# Mutating an antibody Fv against a DUF7344 domain-containing protein

The target is a DUF7344 domain-containing protein, or possibly one domain of it: MAKSTEAVTNTFSILADSVRRYVLYYLDEQETPVSLDRLATRVAAWHTDSTPDAVDDATLAEIRTALHHVHLPKLTEAGYITWNADTHTIRRGPNFDENAPLLRLMADHEDELAAGCL

The starting Fv is: VH: EVQLVESGGGLVKPGGSLRLSCAASGFTFDEYDMHWVRQTPEKRLEWVATIYPSGLVSYFPDSVKGRFTISRDNAKNSLYLQMNSLRAEDTAVYYCARTYISESDGISNGMDVWGQGTTVTVSS VL: DIVMTQTPLSLSVTPGQPASISCKSSQRYVSRFGDTNLNWYLQKPGQSPQLLIYYDSKRASGVPDRFSGSGSGTDFTLKISRVEAEDVGVYYCMQRQKFLKTFGGGTKVEIK

Co-folded model of the target and the binder:
Amino acid sequence: MAKSTEAVTNTFSILADSVRRYVLYYLDEQETPVSLDRLATRVAAWHTDSTPDAVDDATLAEIRTALHHVHLPKLTEAGYITWNADTHTIRRGPNFDENAPLLRLMADHEDELAAGCL
Amino acid sequence: EVQLVESGGGLVKPGGSLRLSCAASGFTFDEYDMHWVRQTPEKRLEWVATIYPSGLVSYFPDSVKGRFTISRDNAKNSLYLQMNSLRAEDTAVYYCARTYISESDGISNGMDVWGQGTTVTVSS
Amino acid sequence: DIVMTQTPLSLSVTPGQPASISCKSSQRYVSRFGDTNLNWYLQKPGQSPQLLIYYDSKRASGVPDRFSGSGSGTDFTLKISRVEAEDVGVYYCMQRQKFLKTFGGGTKVEIK
């Protein structure tokens, strides 16, 4: 009882941040490993509602810094990813796979909300 | 040096079942997404299944969903395809394949190593 | 239900001449992250498929620079700048659309 409630609370804490959610959505839609550079470009493109090649350098640098210092460490500690700092590559972690159905439900819901806002 | 070897193909009647195996060697098997792809007698390629390294997440096209199950045993470096309720249109050469990881930048996409295939024939 | 249509179905090329293969998707797909995820494969006679191009235009390891991929949206092209004898076989495109992988019907390339 308390273990399952704590696990849900921890999951909610990780998924409360939109950048972390989109990192996990990307990792589900692509093969892994992925590079930090590719991940940062794709998350920045989503963040600015633009194509990857239209992302300005300042925005990309801001997203890359936030991933490197805040979001990837949190996702690693929570077991959602494994991160090789030497090669700057990211793989899906054990808690990713266990939570894949929830991630897909959330991604679908966010797509529905975006369509409704248009 | 990297090798995938499929086995378990054969002749089976419609409605029957068959289990394919894929033995992997020469790479760290438990780090790769793994796939099954089949080639029909008409030489069309059809993706059949994908499984993540953990073995907990898998995907199938609608044509085999509910009939086929993919699994892996990372301790044995082995990938499996359980095929149930087989139909004539399942007749094909079945390949296992691994996801490509570029050595130059560590990026993955596509399938670089395929086995030689195992033939499944579904006929009366 | 996505269909990838390749043209031509076959082509016969004089060695040293260029070749161009088209792959067209029945539906426009661009992921929410801006990816189209198009691969090209070559299956030489008697062999399993081998990866040539991934992420639309990147060459896999060991693939000569005479192979190039391009395109976006629904229209993709593989070009061979100078066809060589070892390039004979069947070329397949494949697109990953979210969780689905769809191959084209194939284009047979022969030497004239």

The site spans helices bearing Tyr22 to Glu29, Arg38 to Trp46 and Asp97 to Asp111, a loop from Gln30 to Ser35, and a strand bearing Arg91 and Arg92. The antibody's CDR-H3 lies against the loop, CDR-H1 meets the strand, and CDR-H2 gathers around Asp97. VL mainly faces the helices.

Antibody residues carry a VH or VL prefix and are numbered sequentially along each chain; residues without a prefix belong to the target. Each mutant is compared with the parent, the best design so far. Every structure and outcome here reflects a computational prediction, not a laboratory measurement.

## VL Tyr55 to Asp

Changing VL Tyr55 to Asp leaves the ranking about the same. In CDR-L2, a ring resting against Arg38 gives way to a carboxylate that forms a salt bridge with it. Hydrogen bonds to Gln30 and Glu31 disappear elsewhere, perhaps offsetting the new charge pair. The starting design remains the parent.

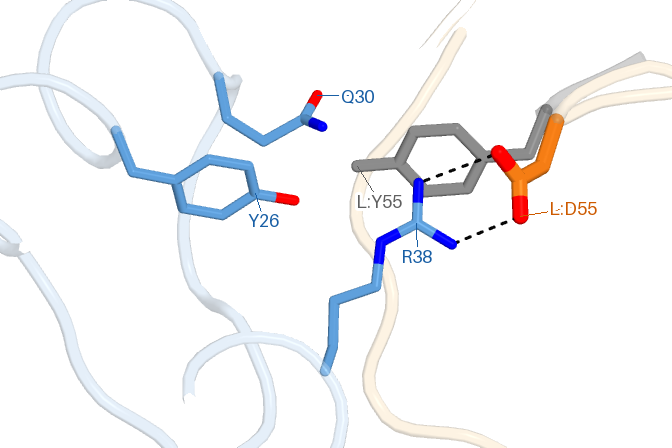
VL Tyr55 to Asp, with the old side chain in gray, the new one in orange, and target Tyr26, Gln30 and Arg38 in blue. Here and below, any dashes link polar atoms that lie close in one sampled model; some don't hold up in repeat predictions, and the text doesn't count them.

## VH Ser108 to Ala

Mutating VH Ser108 to Ala is predicted to improve binding. This CDR-H3 serine hydrogen-bonds to the backbone of Glu31, Thr32 and Pro33. Alanine gives up the hydroxyl but nestles against all three residues and keeps the backbone-to-backbone bond with Pro33. Burying a hydroxyl means stripping away its water, so a methyl group may fill this spot at lower cost. This mutant becomes the parent.

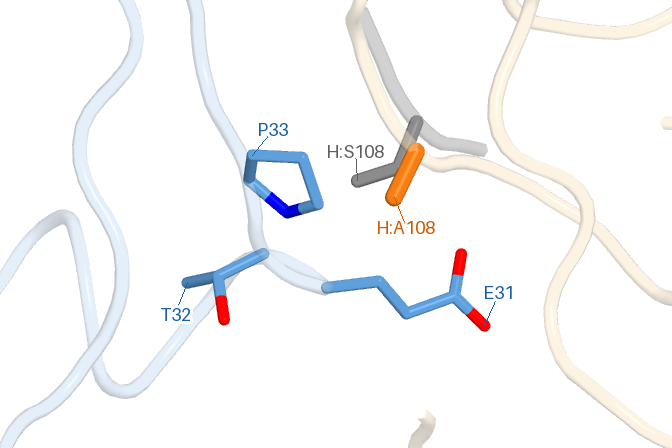
VH Ser108 to Ala beside target Glu31, Thr32 and Pro33.

## VH Asp33 to Lys

The VH Asp33 to Lys mutant scores far below the parent. The CDR-H1 aspartate forms a salt bridge with Arg92. Lysine pairs with target Glu31 instead, but brings its positive charge close to Arg92. Turning that attraction into repulsion probably outweighs the new bridge, and the aspartate stays.

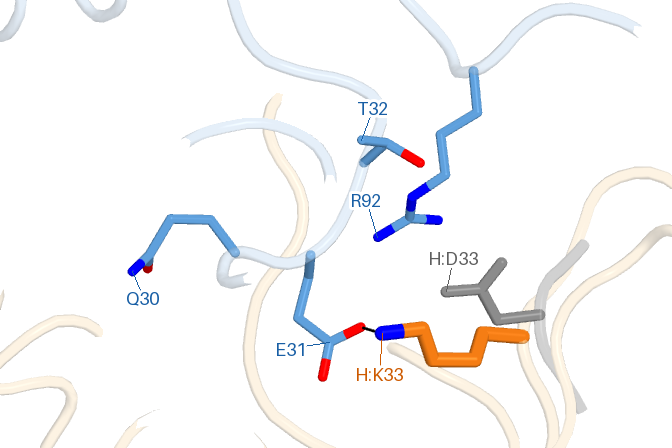
VH Asp33 to Lys near target Glu31 and Arg92.

## VL Tyr55 to Trp

Replacing VL Tyr55 with Trp makes little difference to predicted binding. The larger ring still leans on Arg38 but lacks the hydrogen bond that tyrosine makes to Gln30 in this parent. With aspartate also tolerated, the position appears permissive. The tyrosine is kept.

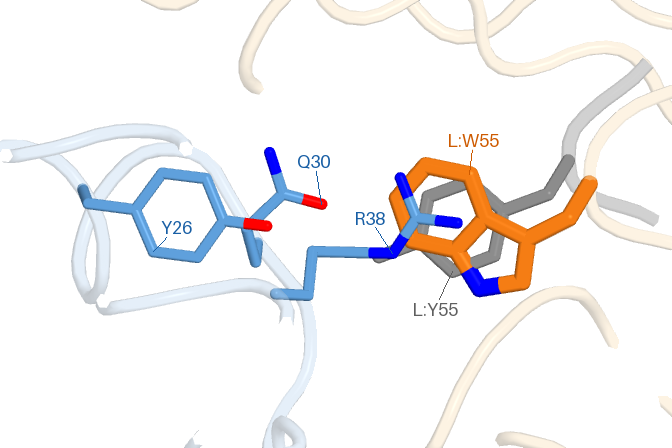
VL Tyr55 to Trp with target Tyr26, Gln30 and Arg38.

## VH Asn109 to Ser and VL Arg96 to Lys

Combining VH Asn109 to Ser with VL Arg96 to Lys ranks about level with the parent. Either residue at VH 109 only grazes Glu31. In CDR-L3, lysine preserves arginine's hydrogen bond to the Glu29 backbone while losing its contact with Gln30 and salt bridge with Glu31, which suggests these are dispensable here. Neither mutation is adopted from this mutant.

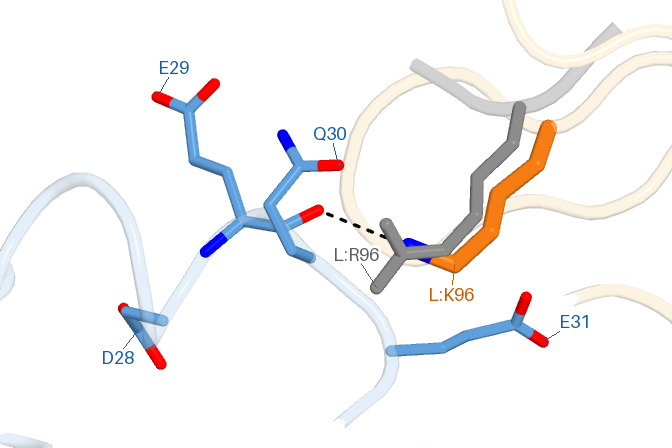
VL Arg96 to Lys alongside target Asp28 through Glu31.

## VH Tyr52 to Arg and VL Arg96 to Lys

Pairing VH Tyr52 to Arg with VL Arg96 to Lys is predicted to strengthen binding. The CDR-H2 tyrosine hydrogen-bonds to Asp28 and touches Arg92 and Asp97. Arginine forms salt bridges with both aspartates and bonds to the Asp28 backbone, despite the nearby positive charges of Arg92 and Arg104. VL Lys96 still holds the Glu29 backbone, while VL Lys101 picks up a bridge to Glu31.

Because the VL mutation also appears in the preceding neutral pair, the new arginine is the likelier contributor, although it is not tested alone. Both mutations pass into the new parent.

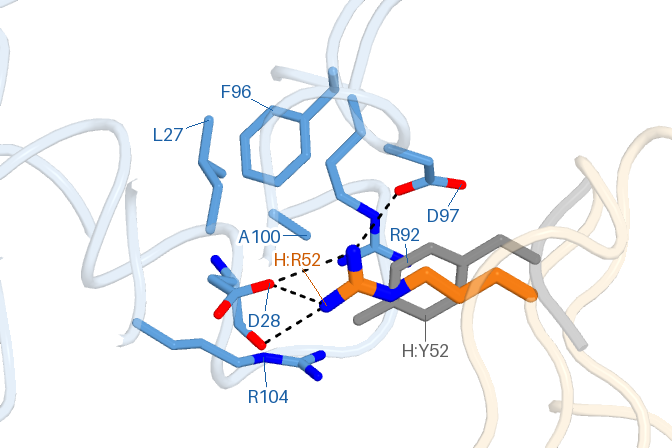
VH Tyr52 to Arg among target Asp28, Arg92, Asp97 and Arg104.

## VH Asp33 to Tyr and VH Tyr59 to Val

With VH Asp33 to Tyr and VH Tyr59 to Val, the design ranks lower. The new tyrosine hydrogen-bonds to Arg92 but cannot supply aspartate's salt bridge. In CDR-H2, the short valine loses the old ring's packing and hydrogen bond with Arg104. Either loss could matter, and the parent is retained.

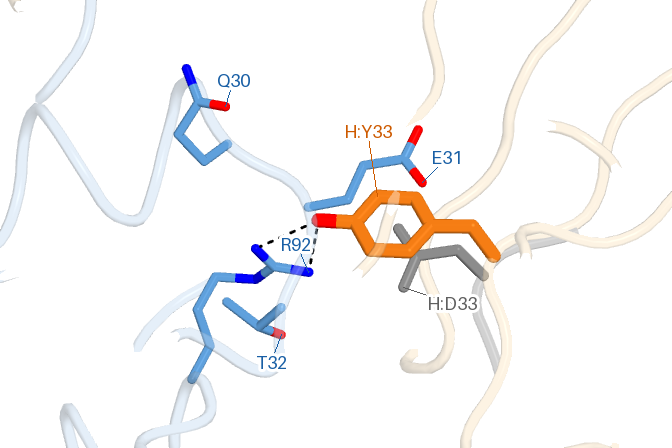
VH Asp33 to Tyr near target Glu31 and Arg92.

## VH Arg52 to Ile and VL Lys96 to Val

The mutant carrying VH Arg52 to Ile and VL Lys96 to Val is predicted to bind far worse. Isoleucine merely brushes Asp97, forfeiting the bridges to both aspartates, and VH Ser54 and VH Leu56 also let go of Asp97. Valine loses the bond to the Glu29 backbone. Short hydrocarbon side chains seem poorly suited to this polar surface, and both are discarded.

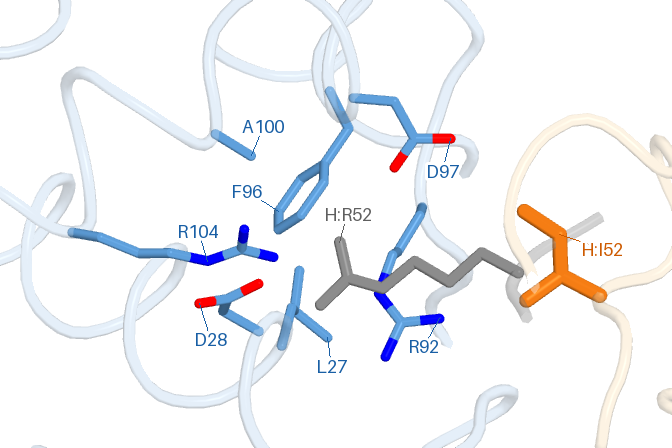
VH Arg52 to Ile with target Asp28, Arg92 and Asp97.

## VH Leu56 to Ile and VL Lys98 to Leu

Together, VH Leu56 to Ile and VL Lys98 to Leu leave predicted binding essentially unchanged. Isoleucine sits against Asp97 as its predecessor does, and the CDR-L3 leucine maintains lysine's contact with Glu29. A positive charge at VL 98 therefore looks unnecessary. The parent stays as it is.

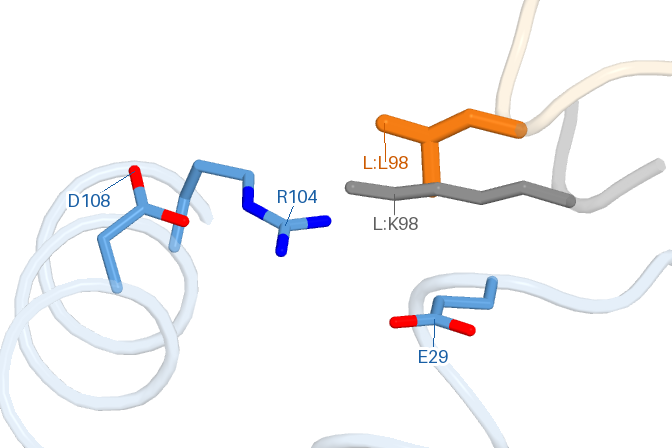
VL Lys98 to Leu near target Glu29, Arg104 and Asp108.

## VH Arg52 to Gln and VH Ile107 to Leu

Changing VH Arg52 to Gln and VH Ile107 to Leu is predicted to impair binding. The Fv shifts on the target: glutamine touches Arg91 instead of bridging Asp28 and Asp97, and leucine meets Arg38 instead of Val34 and Ser35. VH Asp33 also switches its salt bridge from Arg92 to Arg91. The arginine may help fix the antibody's position, though either mutation could drive the shift. Neither is kept.

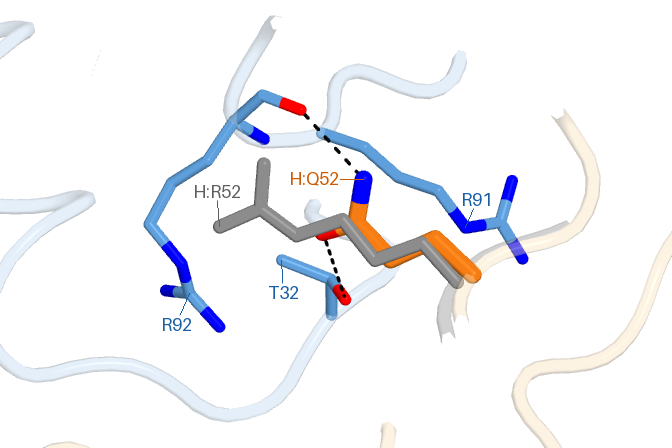
VH Arg52 to Gln near target Thr32, Arg91 and Arg92, with the parent laid onto the new pose.

## VH Thr99 to Lys and VL Phe33 to Glu

The combination of VH Thr99 to Lys and VL Phe33 to Glu ranks far lower. In CDR-L1, phenylalanine packs among Tyr25, Tyr26, Glu29, Arg42 and Trp46. Glutamate makes hydrogen bonds there, but loses Tyr25 and Trp46 and places a negative charge beside Glu29. In CDR-H3, lysine trades threonine's contact with Glu31 for a bond to the Thr32 backbone, close to positive Arg91. Lost aromatic packing and repulsion at either site are plausible causes, and the pair is dropped.

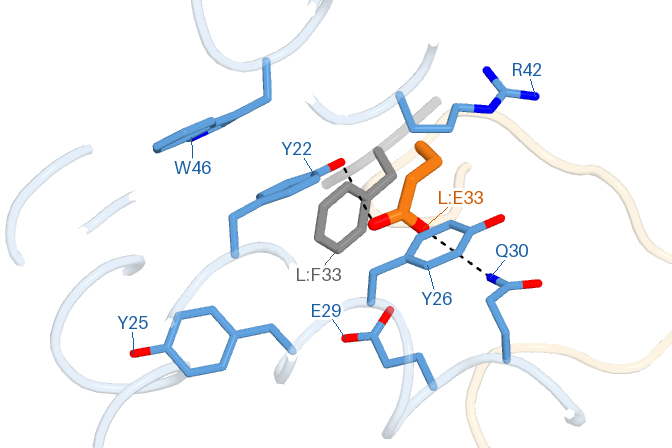
VL Phe33 to Glu among target Tyr22, Tyr25, Tyr26, Glu29, Arg42 and Trp46.

## VH Asp33 to Leu and VH Arg52 to His

Mutating VH Asp33 to Leu and VH Arg52 to His is predicted to weaken binding. Leucine still touches Glu31 but has no charge to offer Arg92. Histidine hydrogen-bonds to Arg92 without replacing the bridges to Asp28 and Asp97. That bond is apparently too little compensation for the lost charge pairs, so the parent stands.

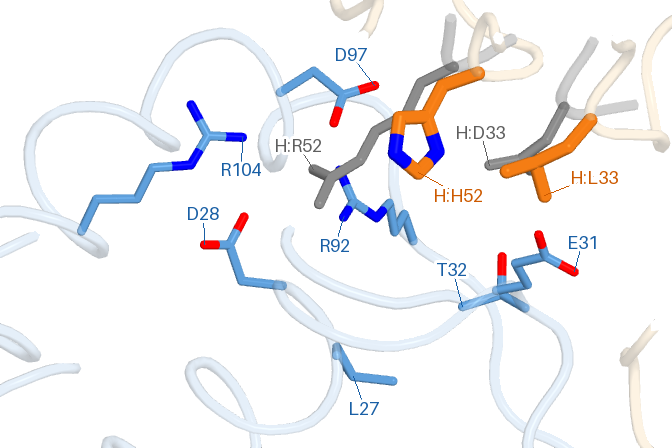
VH Asp33 to Leu and VH Arg52 to His with target Asp28, Glu31, Arg92 and Asp97.

## VH Ala108 to Glu

The VH Ala108 to Glu mutant scores far below the parent. Alanine's close packing and backbone bond with Pro33 give way to glancing contact with Gln30 and Glu31, and neighboring VH Ile107 loses Val34 and Ser35. Glutamate is probably too large to lie against the loop, and its charge may also repel Glu31. Alanine stays.

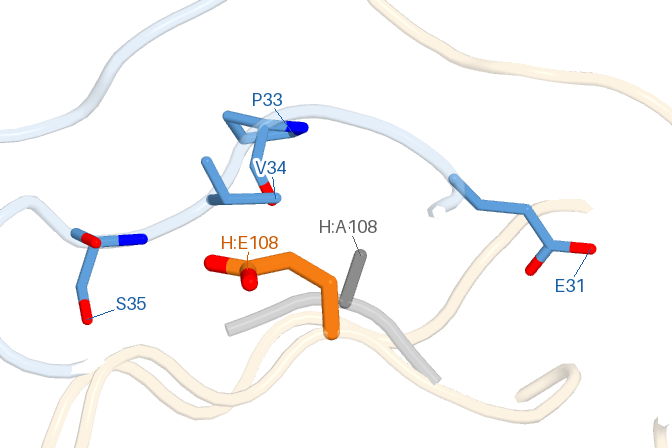
VH Ala108 to Glu near target Glu31, Pro33, Val34 and Ser35, with the parent laid onto the new pose.

## VH Ile107 to Asn and VL Lys98 to Pro

With VH Ile107 to Asn and VL Lys98 to Pro, the Fv is predicted to bind better. Where isoleucine simply rests on Val34 and Ser35, asparagine hydrogen-bonds to both the backbone and side chain of Ser35 and touches Arg38. Proline keeps lysine's contact with Glu29. The amide may suit the polar loop, and proline may stiffen CDR-L3, but their contributions cannot be separated. Both are carried forward.

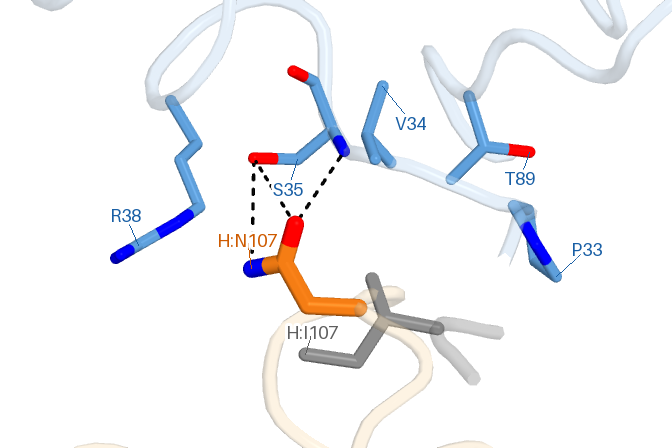
VH Ile107 to Asn beside target Val34, Ser35 and Arg38.

## VH Ile101 to Thr and VL Asp35 to Lys

Introducing VH Ile101 to Thr and VL Asp35 to Lys is predicted to impair binding severely. In the parent, the isoleucine lies against Pro33 and the CDR-L1 aspartate bridges Arg38 and Arg42. The mutant cannot be placed reliably on the target, so its contacts are unknown. Repulsion between lysine and those arginines is a reasonable guess, though reduced packing on Pro33 could contribute. The parent is retained.

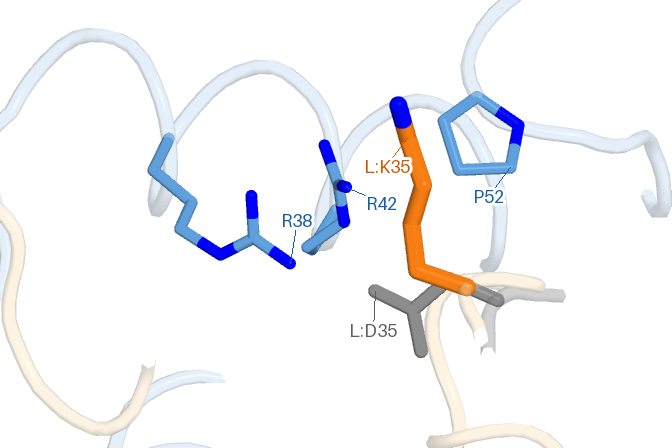
VL Asp35 to Lys near target Arg38 and Arg42, with the mutant laid onto the parent's pose.

## VH Ala108 to Lys and VL Lys96 to Tyr

The mutant with VH Ala108 to Lys and VL Lys96 to Tyr ranks far lower. The new lysine touches Glu31 and Thr32 but loses the packing and backbone bond with Pro33. Tyrosine bonds to Glu31 in place of the Glu29 backbone, and elsewhere VH Glu31 loses its bonds to Arg91. Crowding at VH 108 would again fit, although the tyrosine may share responsibility. Neither mutation is kept.

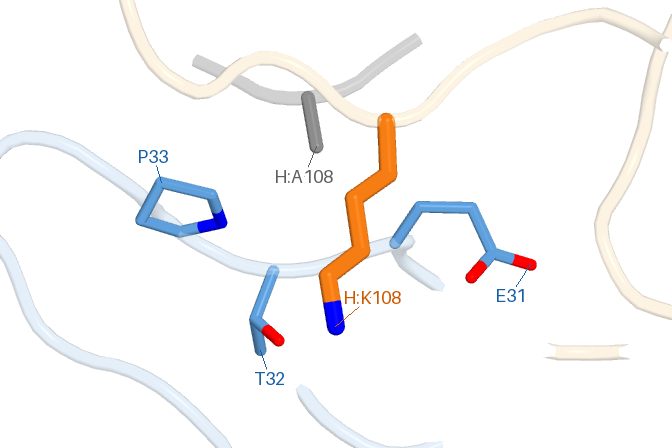
VH Ala108 to Lys against target Glu31, Thr32 and Pro33.

## The resulting design

The best design carries VH Tyr52 to Arg, VH Ile107 to Asn, VH Ser108 to Ala, VL Arg96 to Lys and VL Lys98 to Pro. It ranks far above the start, and its interface is predicted with confidence.

Its sequence is: VH: EVQLVESGGGLVKPGGSLRLSCAASGFTFDEYDMHWVRQTPEKRLEWVATIRPSGLVSYFPDSVKGRFTISRDNAKNSLYLQMNSLRAEDTAVYYCARTYISESDGNANGMDVWGQGTTVTVSS VL: DIVMTQTPLSLSVTPGQPASISCKSSQRYVSRFGDTNLNWYLQKPGQSPQLLIYYDSKRASGVPDRFSGSGSGTDFTLKISRVEAEDVGVYYCMQKQPFLKTFGGGTKVEIK

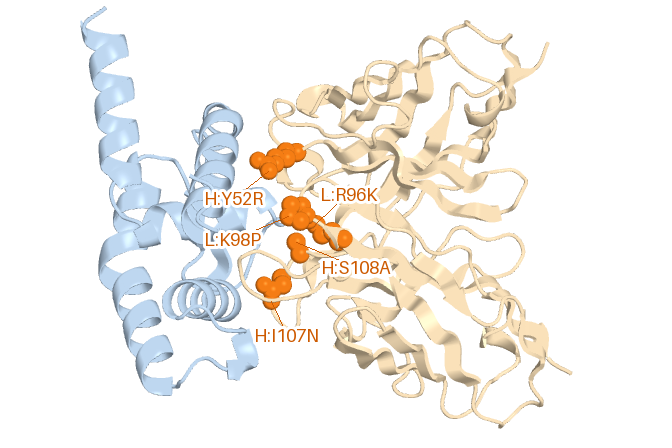
The final complex, with the target in pale blue, the Fv in pale orange, and side chains that differ from the start as orange spheres.

## What this target wants from a binder

The predictions favor charges matched to each local patch: aspartate at VH 33 facing Arg92, arginine at VH 52 spanning Asp28 and Asp97, and aspartate at VL 35 facing Arg38 and Arg42. Along the target loop, they favor a small alanine at VH 108 that preserves the backbone bond to Pro33, with a hydrogen-bonding asparagine at VH 107. The preferred design also keeps an aromatic ring at VL 33 among the target's tyrosines and Trp46, and a long hydrogen-bond donor at VL 96. Of these positions, only VH 33 and VH 108 are tested singly, so the other preferences are less certain.

VL 55, VL 98, VH 56 and VH 109 appear tolerant of the substitutions tried. The predictions argue against large charged residues at VH 108, neutral replacements for the charged residues at VH 33 and VH 52, and a new charge that faces its own kind without enough compensating partners. An added salt bridge or hydrogen bond has to be weighed against the contacts it displaces.